# Designing a minibinder for vitamin-B12 independent methionine synthase

The target is vitamin-B12 independent methionine synthase from the TACK group, or possibly one domain of it.

Target sequence: MRSSHVGSYPLEHSQDNMLRAYLDTVSSGISVPPIPQLKSFTEIYLDPLASSGKLRKVKEDRYEALNLDEPVIDLGEVESFLERSKADPRGLRLPVTGPLTLASKVGGEGFMDSMITNKDAVFSFFVPYVRKIVDWASHRGIGYIFVDEPALGLIVGRKILSYSERELIEIYEEIFSEAKSYTGMHVCGRISPLLSDILMRVPAKYLSHEFHDTRENMKSFSREKLEEYDKIISPGVVSAKNPEVESVEEVSSLLREILERFGPRVDLVSADCGFGGLKGLRNSYDISLRKLKLIAEVSSSLLKSS

Starting binder: GIDEEELRDLIVELFGNPRSDDTIEELIERYGFDAVKVAFNVAMEMVLKGGFSAEEIIERAVEAFKEFLRRKRRRQ

Modelled complex:
């Protein structure tokens, strides 16, 4: 089986550290390394909108809308990384923050006051913005494009935000409509049966979710449904929040259980989430690399028939 | 008064149950929309940062809810 990583690392944001994280990830044996994220995954995509005058940044990871007419993209950080790393983009994974999650950081003082509650703004500005990013990445030849949408896990099944299942599916249908790359969805945390049902109908091949810290997620998916909808689980098999590095035996046992349940519908074995949440802990980057080495070792050595 | 165990159970249901509409409405009726808003804002902030367990998120949402209610009662 191949291995991957969700995207974030507990390193200071710089082009030098993006290159360092990429090279260390490849050296760890990861099959499909991400374009590294070294700052908030929402700031990565909202700061360019602030620089272009669409938003005003009011504090860390919080913005006001100034002009939500036509979104413009600026992926200069990704372009610089591609130039410096000399990586073949076909082997890379680009994490892209989803439109609901981006909208949740714009307007008001928090999630329930934000533009996520403004459906018109989501569909007219944030969905087109994320689509432009996905289309750019696909045209640039980046092989894997994963939309990271944690907000979806909090809004599914709750009428207070007024999104229907059809509307939620339509968001990702629009975003992926022209993509030629392999596409995926990453949602951290518990995946309810309703959310799983929505994810089966989103036009993305890979479903990236936690299985180490959230074992109940195994019950939210079935081999039968994965086959019916042509989906592949990209399972998290180490904790992204606990700094203790798992044992080979522990991770091997979990991955065997996942394979037993889902059969050939498993690829791109990863951590539960990105490692940005370990920032501030002593040796957090070294811990992150040790976990990536463990993932790569277990995924490459584990035989499906054993 | 506030039954802290019952409040915690409602907030656990709010974030763990895909059909939580009745729970949201009950919390709004009992404590007001602003209290529910505080719980959601804290939970979502932690989800977006990553690295928190479901239990950590719930615990902090409960504490923020309780602190909001304490401030509201002092103003009255």
């Amino acid at each position: 089986m191949r291995s991957s990583h969700v995207g974030s690392y507990p390193l200071e944001h710089s082009q030098d550290n993006m290159l360092r994280a990429y090279l260390d990830t490849v050296s760890s044996g990861i099959s499909v390394p991400p374009i590294p994220q070294l700052k908030s995954f929402t700031e990565i995509y909202l700061d360019p909108l602030a620089s272009s005058g669409k938003l005003r940044k009011v504090k860390e990871d919080r913005y006001e809308a100034l002009n939500l007419d036509e979104p413009v993209i600026d992926l200069g950080e990704v372009e610089s990384f591609l130039e410096r790393s000399k990586a073949d983009p076909r082997g890379l994974r680009l994490p892209v923050t989803g439109p609901l999650t981006l909208a949740s950081k714009v307007g008001g003082e928090g999630f329930m006051d934000s533009m996520i509650t403004n459906k018109d703004a989501v569909f007219s500005f944030f969905v087109p913005y994320v689509r432009k990013i996905v289309d750019w990445a696909s045209h640039r030849g980046i092989g894997y494009i994963f939309v990271d949408e944690p907000a979806l896990g909090l809004i599914v099944g709750r009428k207070i935000l007024s999104y229907s299942e059809r509307e939620l599916i339509e968001i990702y249908e629009e975003i992926f409509s022209e993509a030629k790359s392999y596409t995926g969805m990453h949602v951290c945390g518990r995946i309810s049966p309703l959310l799983s049902d929505i994810l089966m109908r989103v036009p993305a091949k890979y479903l990236s979710h936690e299985f180490h810290d959230t074992r109940e997620n195994m019950k939210s998916f079935s081999r039968e449904k994965l086959e019916e909808y042509d989906k592949i689980i990209s399972p998290g098999v180490v904790s992204a929040k606990n700094p203790e590095v798992e044992s080979v035996e522990e991770v091997s046992s979990l991955l065997r259980e996942i394979l037993e349940r889902f059969g050939p519908r498993v690829d791109l074995v990863s951590a539960d989430c990105g490692f940005g949440g370990l920032k501030g802990l002593r040796n957090s980057y070294d811990i992150s690399l040790r976990k990536l080495k463990l993932i790569a070792e277990v995924s490459s050595s584990l035989l499906k028939s054993s | 008064g506030i039954d802290e165990e019952e409040l915690r159970d409602l907030i656990v249901e709010l974030f763990g149950n895909p059909r939580s509409d009745d729970t949201i409405e009950e919390l709004i009726e009992r404590y007001g929309f602003d209290a529910v808003k505080v719980a959601f804002n804290v939970a979502m902030e932690m989800v977006l940062k990553g690295g928190f367990s479901a239990e950590e998120i719930i615990e902090r949402a409960v504490e923020a809810f309780k602190e909001f209610l304490r401030r509201k009662r002092r103003r009255q």

All structures and outcomes here are model predictions, untested by experiment.

## Helix 3 and the first loop

Q: Is the L48R variant predicted to be a stronger binder?

A: No, a weaker one, so the starting design remains the template. Binder Leu48, in helix 3, rests against target Lys105 and Pro150. With arginine there, the binder cannot be placed reliably, perhaps because a positive charge suits neither the nonpolar proline nor the lysine.

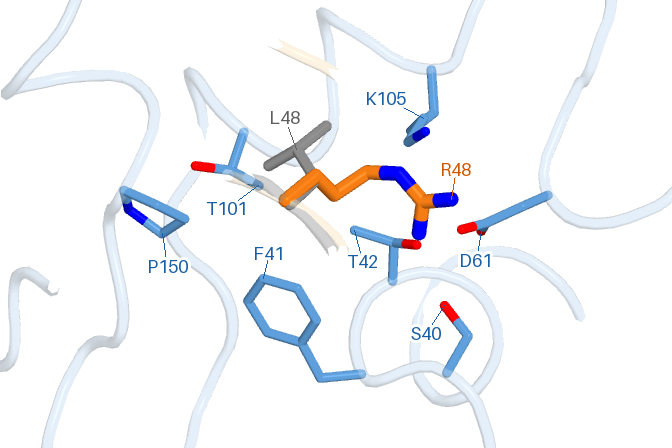
L48R overlaid on the earlier pose, with the old side chain gray, the new one orange and target residues, including Lys105 and Pro150, blue. Dashes in these pictures mark polar contacts in a single prediction; only those that persist from model to model count as bonds in the text.

Q: What is the call on R19W/E25Y: keep, cut, or indifferent?

A: Indifferent; predicted binding is flat, and the template stays. In the binder's first loop, Arg19 grazes target Gly157, whereas Trp19 lies against Arg158 and Ser192 without evident benefit. Binder position 25 remains marginal, near target Lys159.

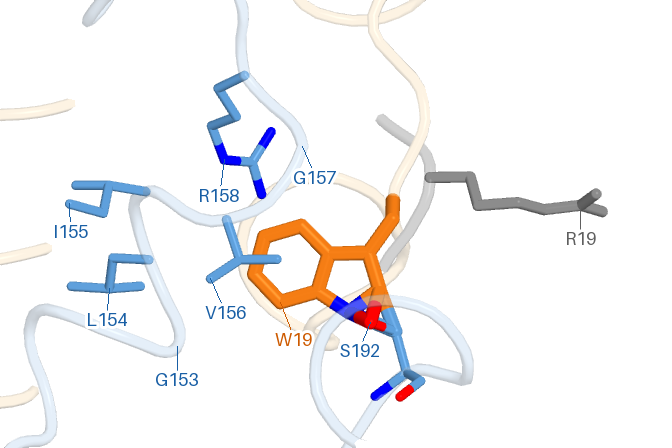
R19W near target Gly157, Arg158 and Ser192, with the old binder overlaid on the new pose.

## Helix 1 and the wider binding face

Q: With I11L/G16R/V38I, is modelled binding tightened or loosened?

A: Tightened, by the look of it, and this becomes the template. Binder Arg16 keeps glycine's backbone hydrogen bond to target Arg190, though it brings like charges together. Binder positions 11 and 38 make no lasting target contact before or after. Elsewhere, binder Asp21 gains a salt bridge to target Lys159, which may help, but no single edit can be credited.

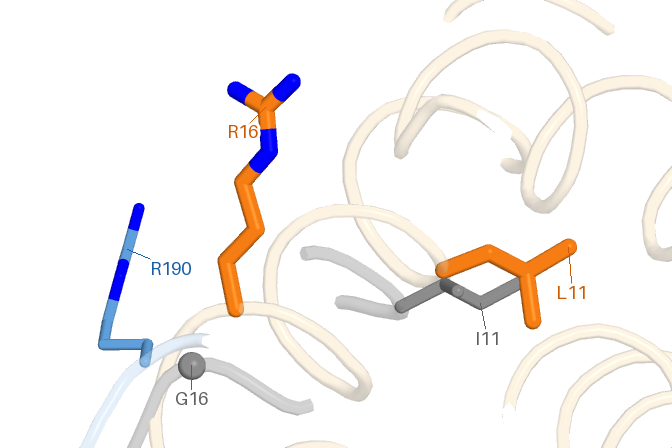
G16R and I11L, shown with target Arg190.

Q: Does D9E/R19K/E59D weaken predicted binding?

A: No, it looks unaffected, and the template stands. Each edit preserves charge. Binder Lys19 leans on target Leu194 as arginine does, while positions 9 and 59 stay off the interface. Binder Asp21 loses its salt bridge to target Lys159, suggesting that this pairing is dispensable.

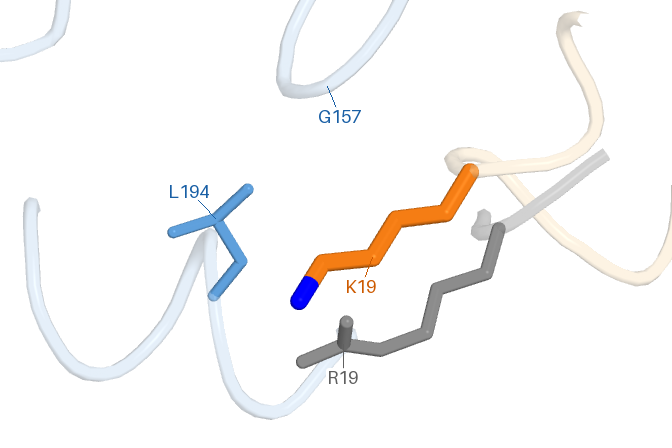
R19K beside target Gly157 and Leu194.

Q: Does L48K represent an improvement in computed binding?

A: No, a large regression, and it is discarded. Binder Leu48's contacts with target Lys105 and Pro150 give way to an uncertain placement. Since arginine also fares poorly, this site probably disfavors long, positive side chains.

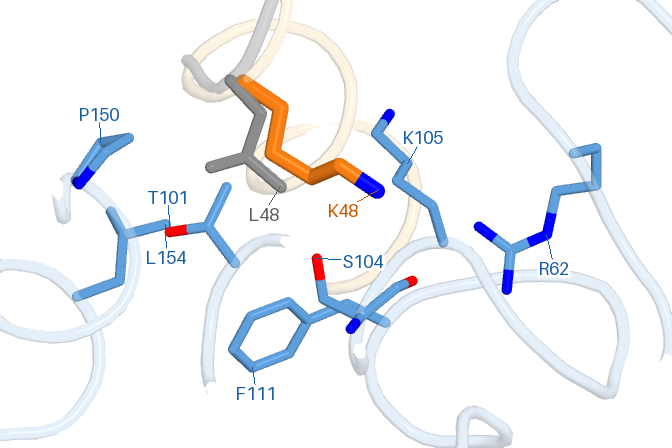
L48K overlaid on the earlier pose, near target Lys105, Phe111 and Pro150.

Q: Is R16E a gain or a loss for predicted binding?

A: Seemingly neither, so binder Arg16 stays. Glutamate removes the like-charge pairing with target Arg190, but loses the backbone hydrogen bond and only brushes that residue. The effects may cancel; opposite charges alone do not guarantee a salt bridge.

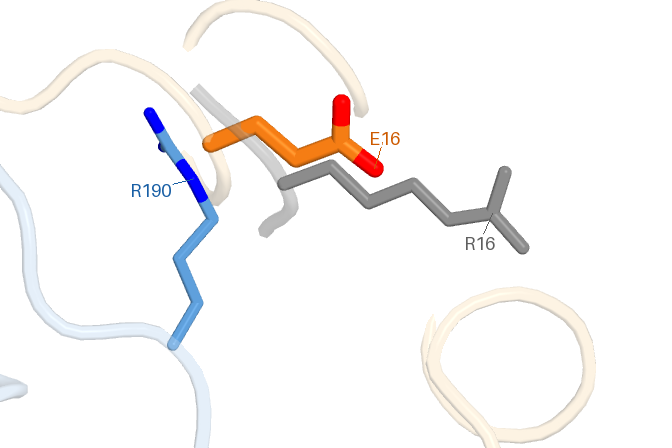
R16E next to target Arg190.

Q: Is the L14D/F52D variant expected to be a stronger binder?

A: No, it is predicted to bind about as well and is not adopted. Binder position 14 trades a backbone hydrogen bond to target Arg158 for a salt bridge, while position 52 still skims target Lys241. Nearby contacts rearrange, with target Arg158 meeting binder Asp21 and Met44 instead of Phe40, and Asp21 losing its salt bridge. Gains and losses plausibly balance.

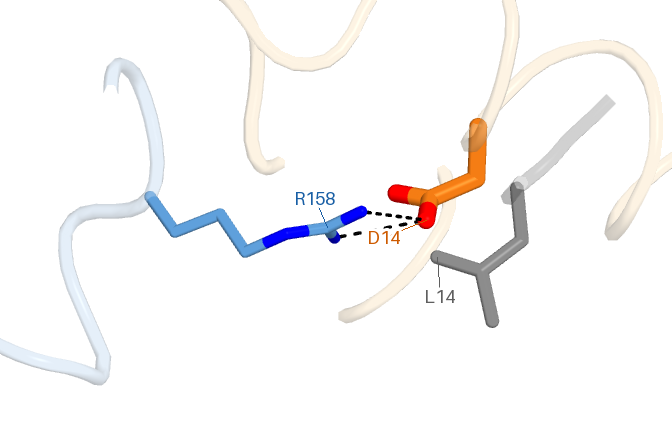
L14D beside target Arg158.

## Along helix 3

Q: Keep, cut, or indifferent on M44N?

A: Keep; predicted binding improves, and the edit joins the template. Binder Asn44 retains methionine's contacts with target Phe111 and Leu154 and adds a hydrogen bond to Ser104. Binder Ala43, Val47 and Leu48 gain contacts with target Leu154, Pro150 and Phe41, respectively, although binder Asn41 and Asp21 lose some interactions. The shorter amide may satisfy the serine while letting the helix settle closer.

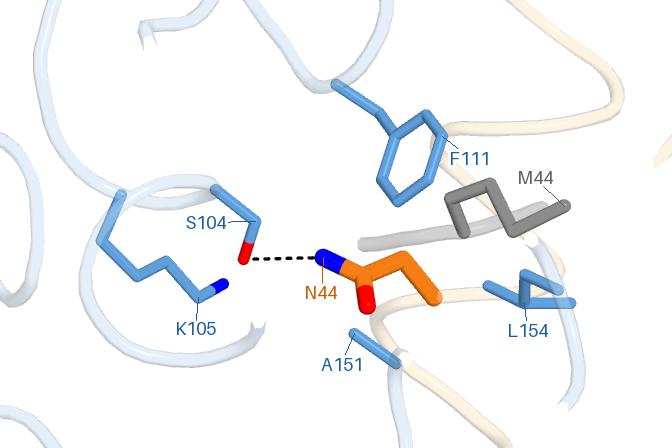
M44N among target Ser104, Phe111 and Leu154.

Q: With R16K/E45D/G50Y, is computed binding tightened or loosened?

A: Greatly loosened, by the look of it, so the template holds. Binder Arg16 and Glu45 lightly contact target Arg190 and Lys105, respectively, and loop residue Gly50 skirts target Cys188, Glu210 and Cys273. The variant has no dependable placement. A bulky ring replacing glycine could crowd the loop, but this trial cannot separate the edits.

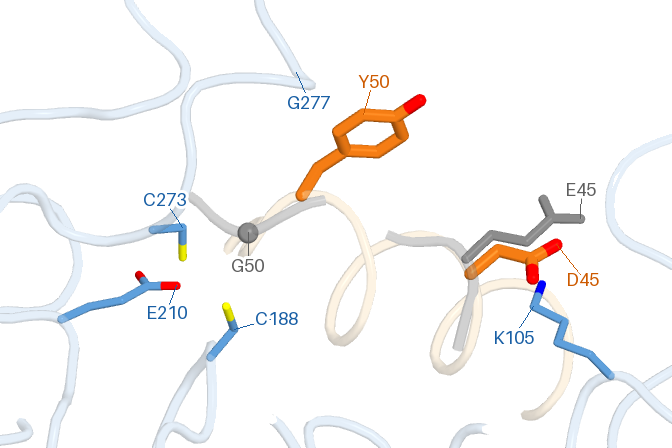
G50Y and E45D overlaid on the earlier pose, with target Lys105, Cys188, Glu210 and Cys273.

Q: Does V36L/E45A weaken modelled binding?

A: Yes, it does, and both edits are dropped. Binder Leu36, like valine, only grazes target Met112, adding a faint contact with Ile160. Binder Ala45 loses glutamate's light contact with target Lys105. Lost charge attraction is one possible cause, and a poorer fit for leucine is another.

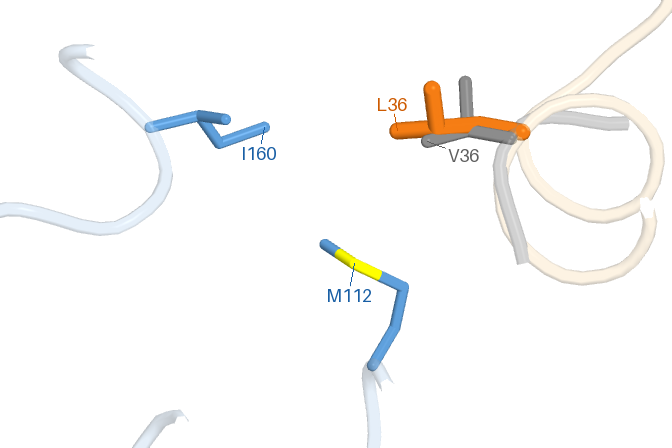
V36L near target Met112 and Ile160.

## The first loop and helix 2

Q: Does P18H/I24H represent an improvement in predicted binding?

A: No, a severe regression, and the template is unchanged. Binder Pro18 sits against target Ser192, and binder Ile24 against target Ile160. With the histidines, the binder's position becomes uncertain. Losing proline's rigidity, isoleucine's nonpolar contact, or both could be responsible.

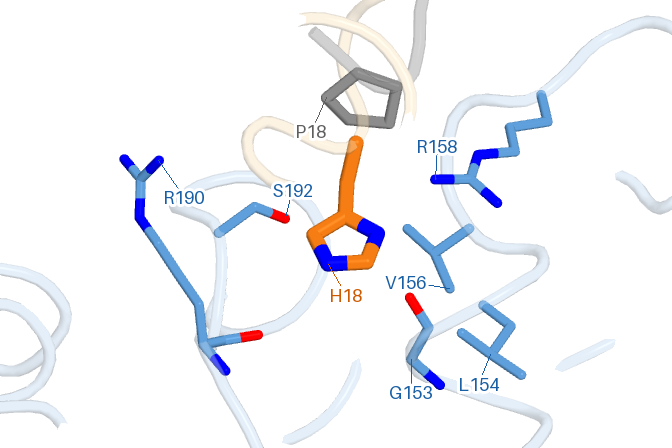
P18H with target Arg158, Arg190 and Ser192.

Q: Would you call R19L a gain or a loss for modelled binding?

A: Seemingly a large loss, so binder Arg19 stays. Leucine meets target Gly157 instead of Leu194, and the binder shifts. Its Asn41 gains contacts, but its Phe40 leaves target Phe111, its Ala43 leaves Leu154, and its Asn44 loses the hydrogen bond to Ser104. Earlier variants tolerate tryptophan and lysine here, so reach may matter more than charge.

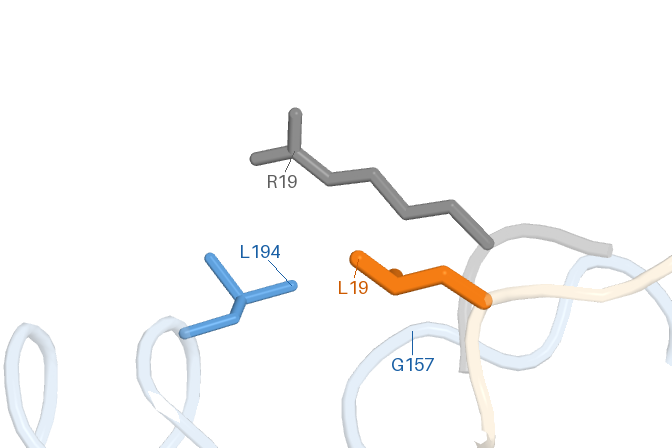
R19L with target Gly157 and Leu194.

## Helix 3 and its supporting helices

Q: Is the K37M/V47L variant predicted to be a stronger binder?

A: No, a far weaker one, and it is set aside. Binder Lys37 contacts target Met112 and forms a salt bridge with Asp113, while binder Val47 meets target Pro150. The variant finds no convincing position. Methionine cannot form that bridge and leucine may crowd the proline, but their effects are not separated.

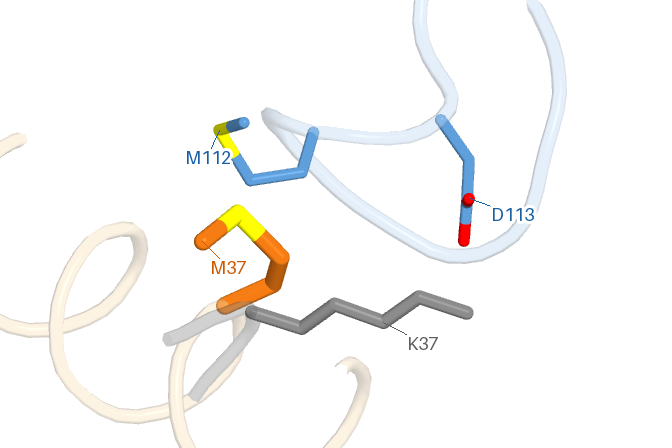
K37M overlaid on the earlier pose, beside target Met112 and Asp113.

Q: What is the call on T23V/I58A: keep, cut, or indifferent?

A: Keep; predicted binding improves greatly, making this the template. Binder positions 23 and 58, in helices 2 and 4, have no consistent target contact before or after. Binder Asn41 regains contact with target Gly110, which hardly explains so large a change. The helices may fit together better.

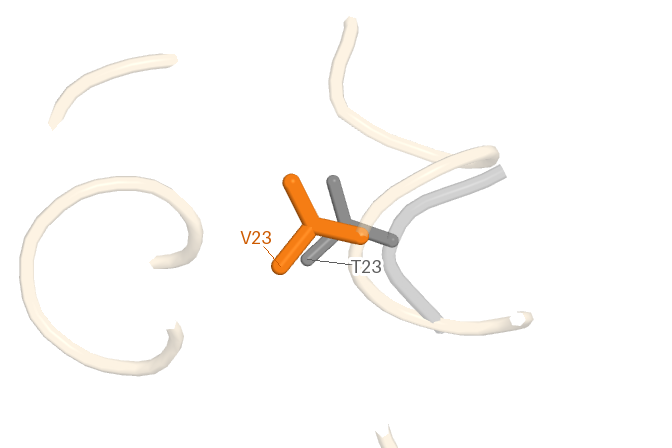
T23V, with no target residue close enough to be drawn.

Q: With V47I, is modelled binding tightened or loosened?

A: Loosened, by the look of it, so binder Val47 stays. Both side chains press against target Pro150 and Leu154, and binder Arg16 even loses its like-charge encounter with target Arg190. The contacts do not explain the decline, though space for an extra carbon may be limited.

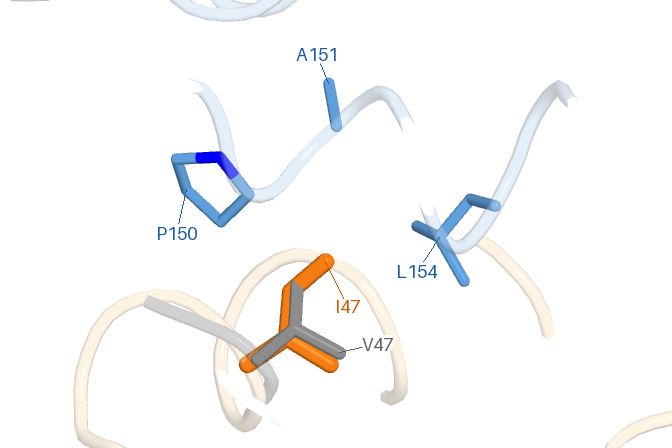
V47I beside target Pro150, Ala151 and Leu154.

Q: Does S20F/V47M/E56R weaken predicted binding?

A: Yes, sharply, and the template is retained. The binder loses Ser20's hydrogen bond to target Arg158 and Glu56's salt bridge to target Lys241, and neither replacement engages the target. Binder Met47 keeps target Leu154, but both it and Leu48 lose Pro150. New contacts from binder Asn44 and Leu48 to target Lys105 apparently cannot compensate. Any of the edits could contribute.

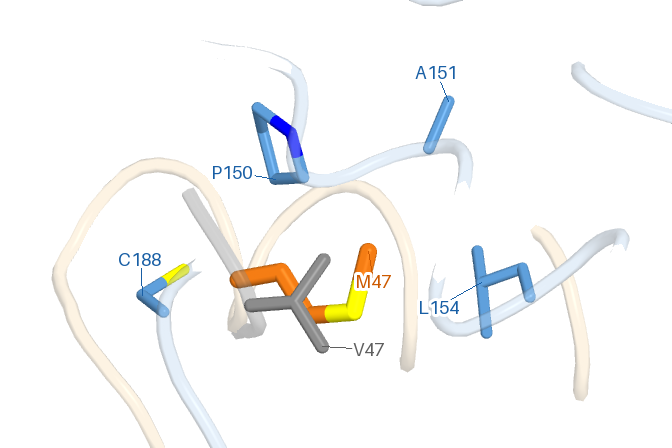
V47M near target Pro150, Leu154 and Cys188.

## The whole interface

The best design comes from the T23V/I58A trial. It carries I11L/G16R/T23V/V38I/M44N/I58A and is predicted to bind far better than the start.

Final sequence: GIDEEELRDLLVELFRNPRSDDVIEELIERYGFDAVKIAFNVANEMVLKGGFSAEEIAERAVEAFKEFLRRKRRRQ

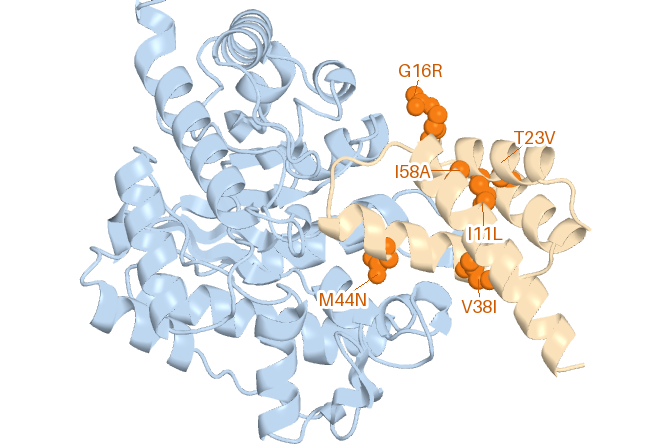
The final complex, with the target pale blue, the binder pale orange and side chains that differ from the start as orange spheres.

The predictions favor a largely nonpolar face on binder helix 3, with Phe40, Ala43, Val47 and Leu48 covering target Phe111, Met112, Leu154, Pro150 and Phe41. Within that face, they prefer a short amide at binder position 44, hydrogen bonded to target Ser104. Binder Ile24 adds nonpolar contact with target Ile160.

Around this patch, the favored design supplies matched polar partners. Binder Lys37 pairs with target Asp113, Glu56 with target Lys241, and Ser20 with target Arg158, while binder Asp21 and Asn41 hydrogen bond to the target backbone. In the binder's first loop, rigid Pro18 and long Arg19 lie against target Leu194, with the arginine also reaching Glu165.

The predictions argue against positive side chains at binder position 48, leucine at 19 and enlarging Val47. More tentatively, since those edits come in groups, they favor leaving binder Pro18, Ser20, Ile24, Lys37, Glu45, Gly50 and Glu56 in place.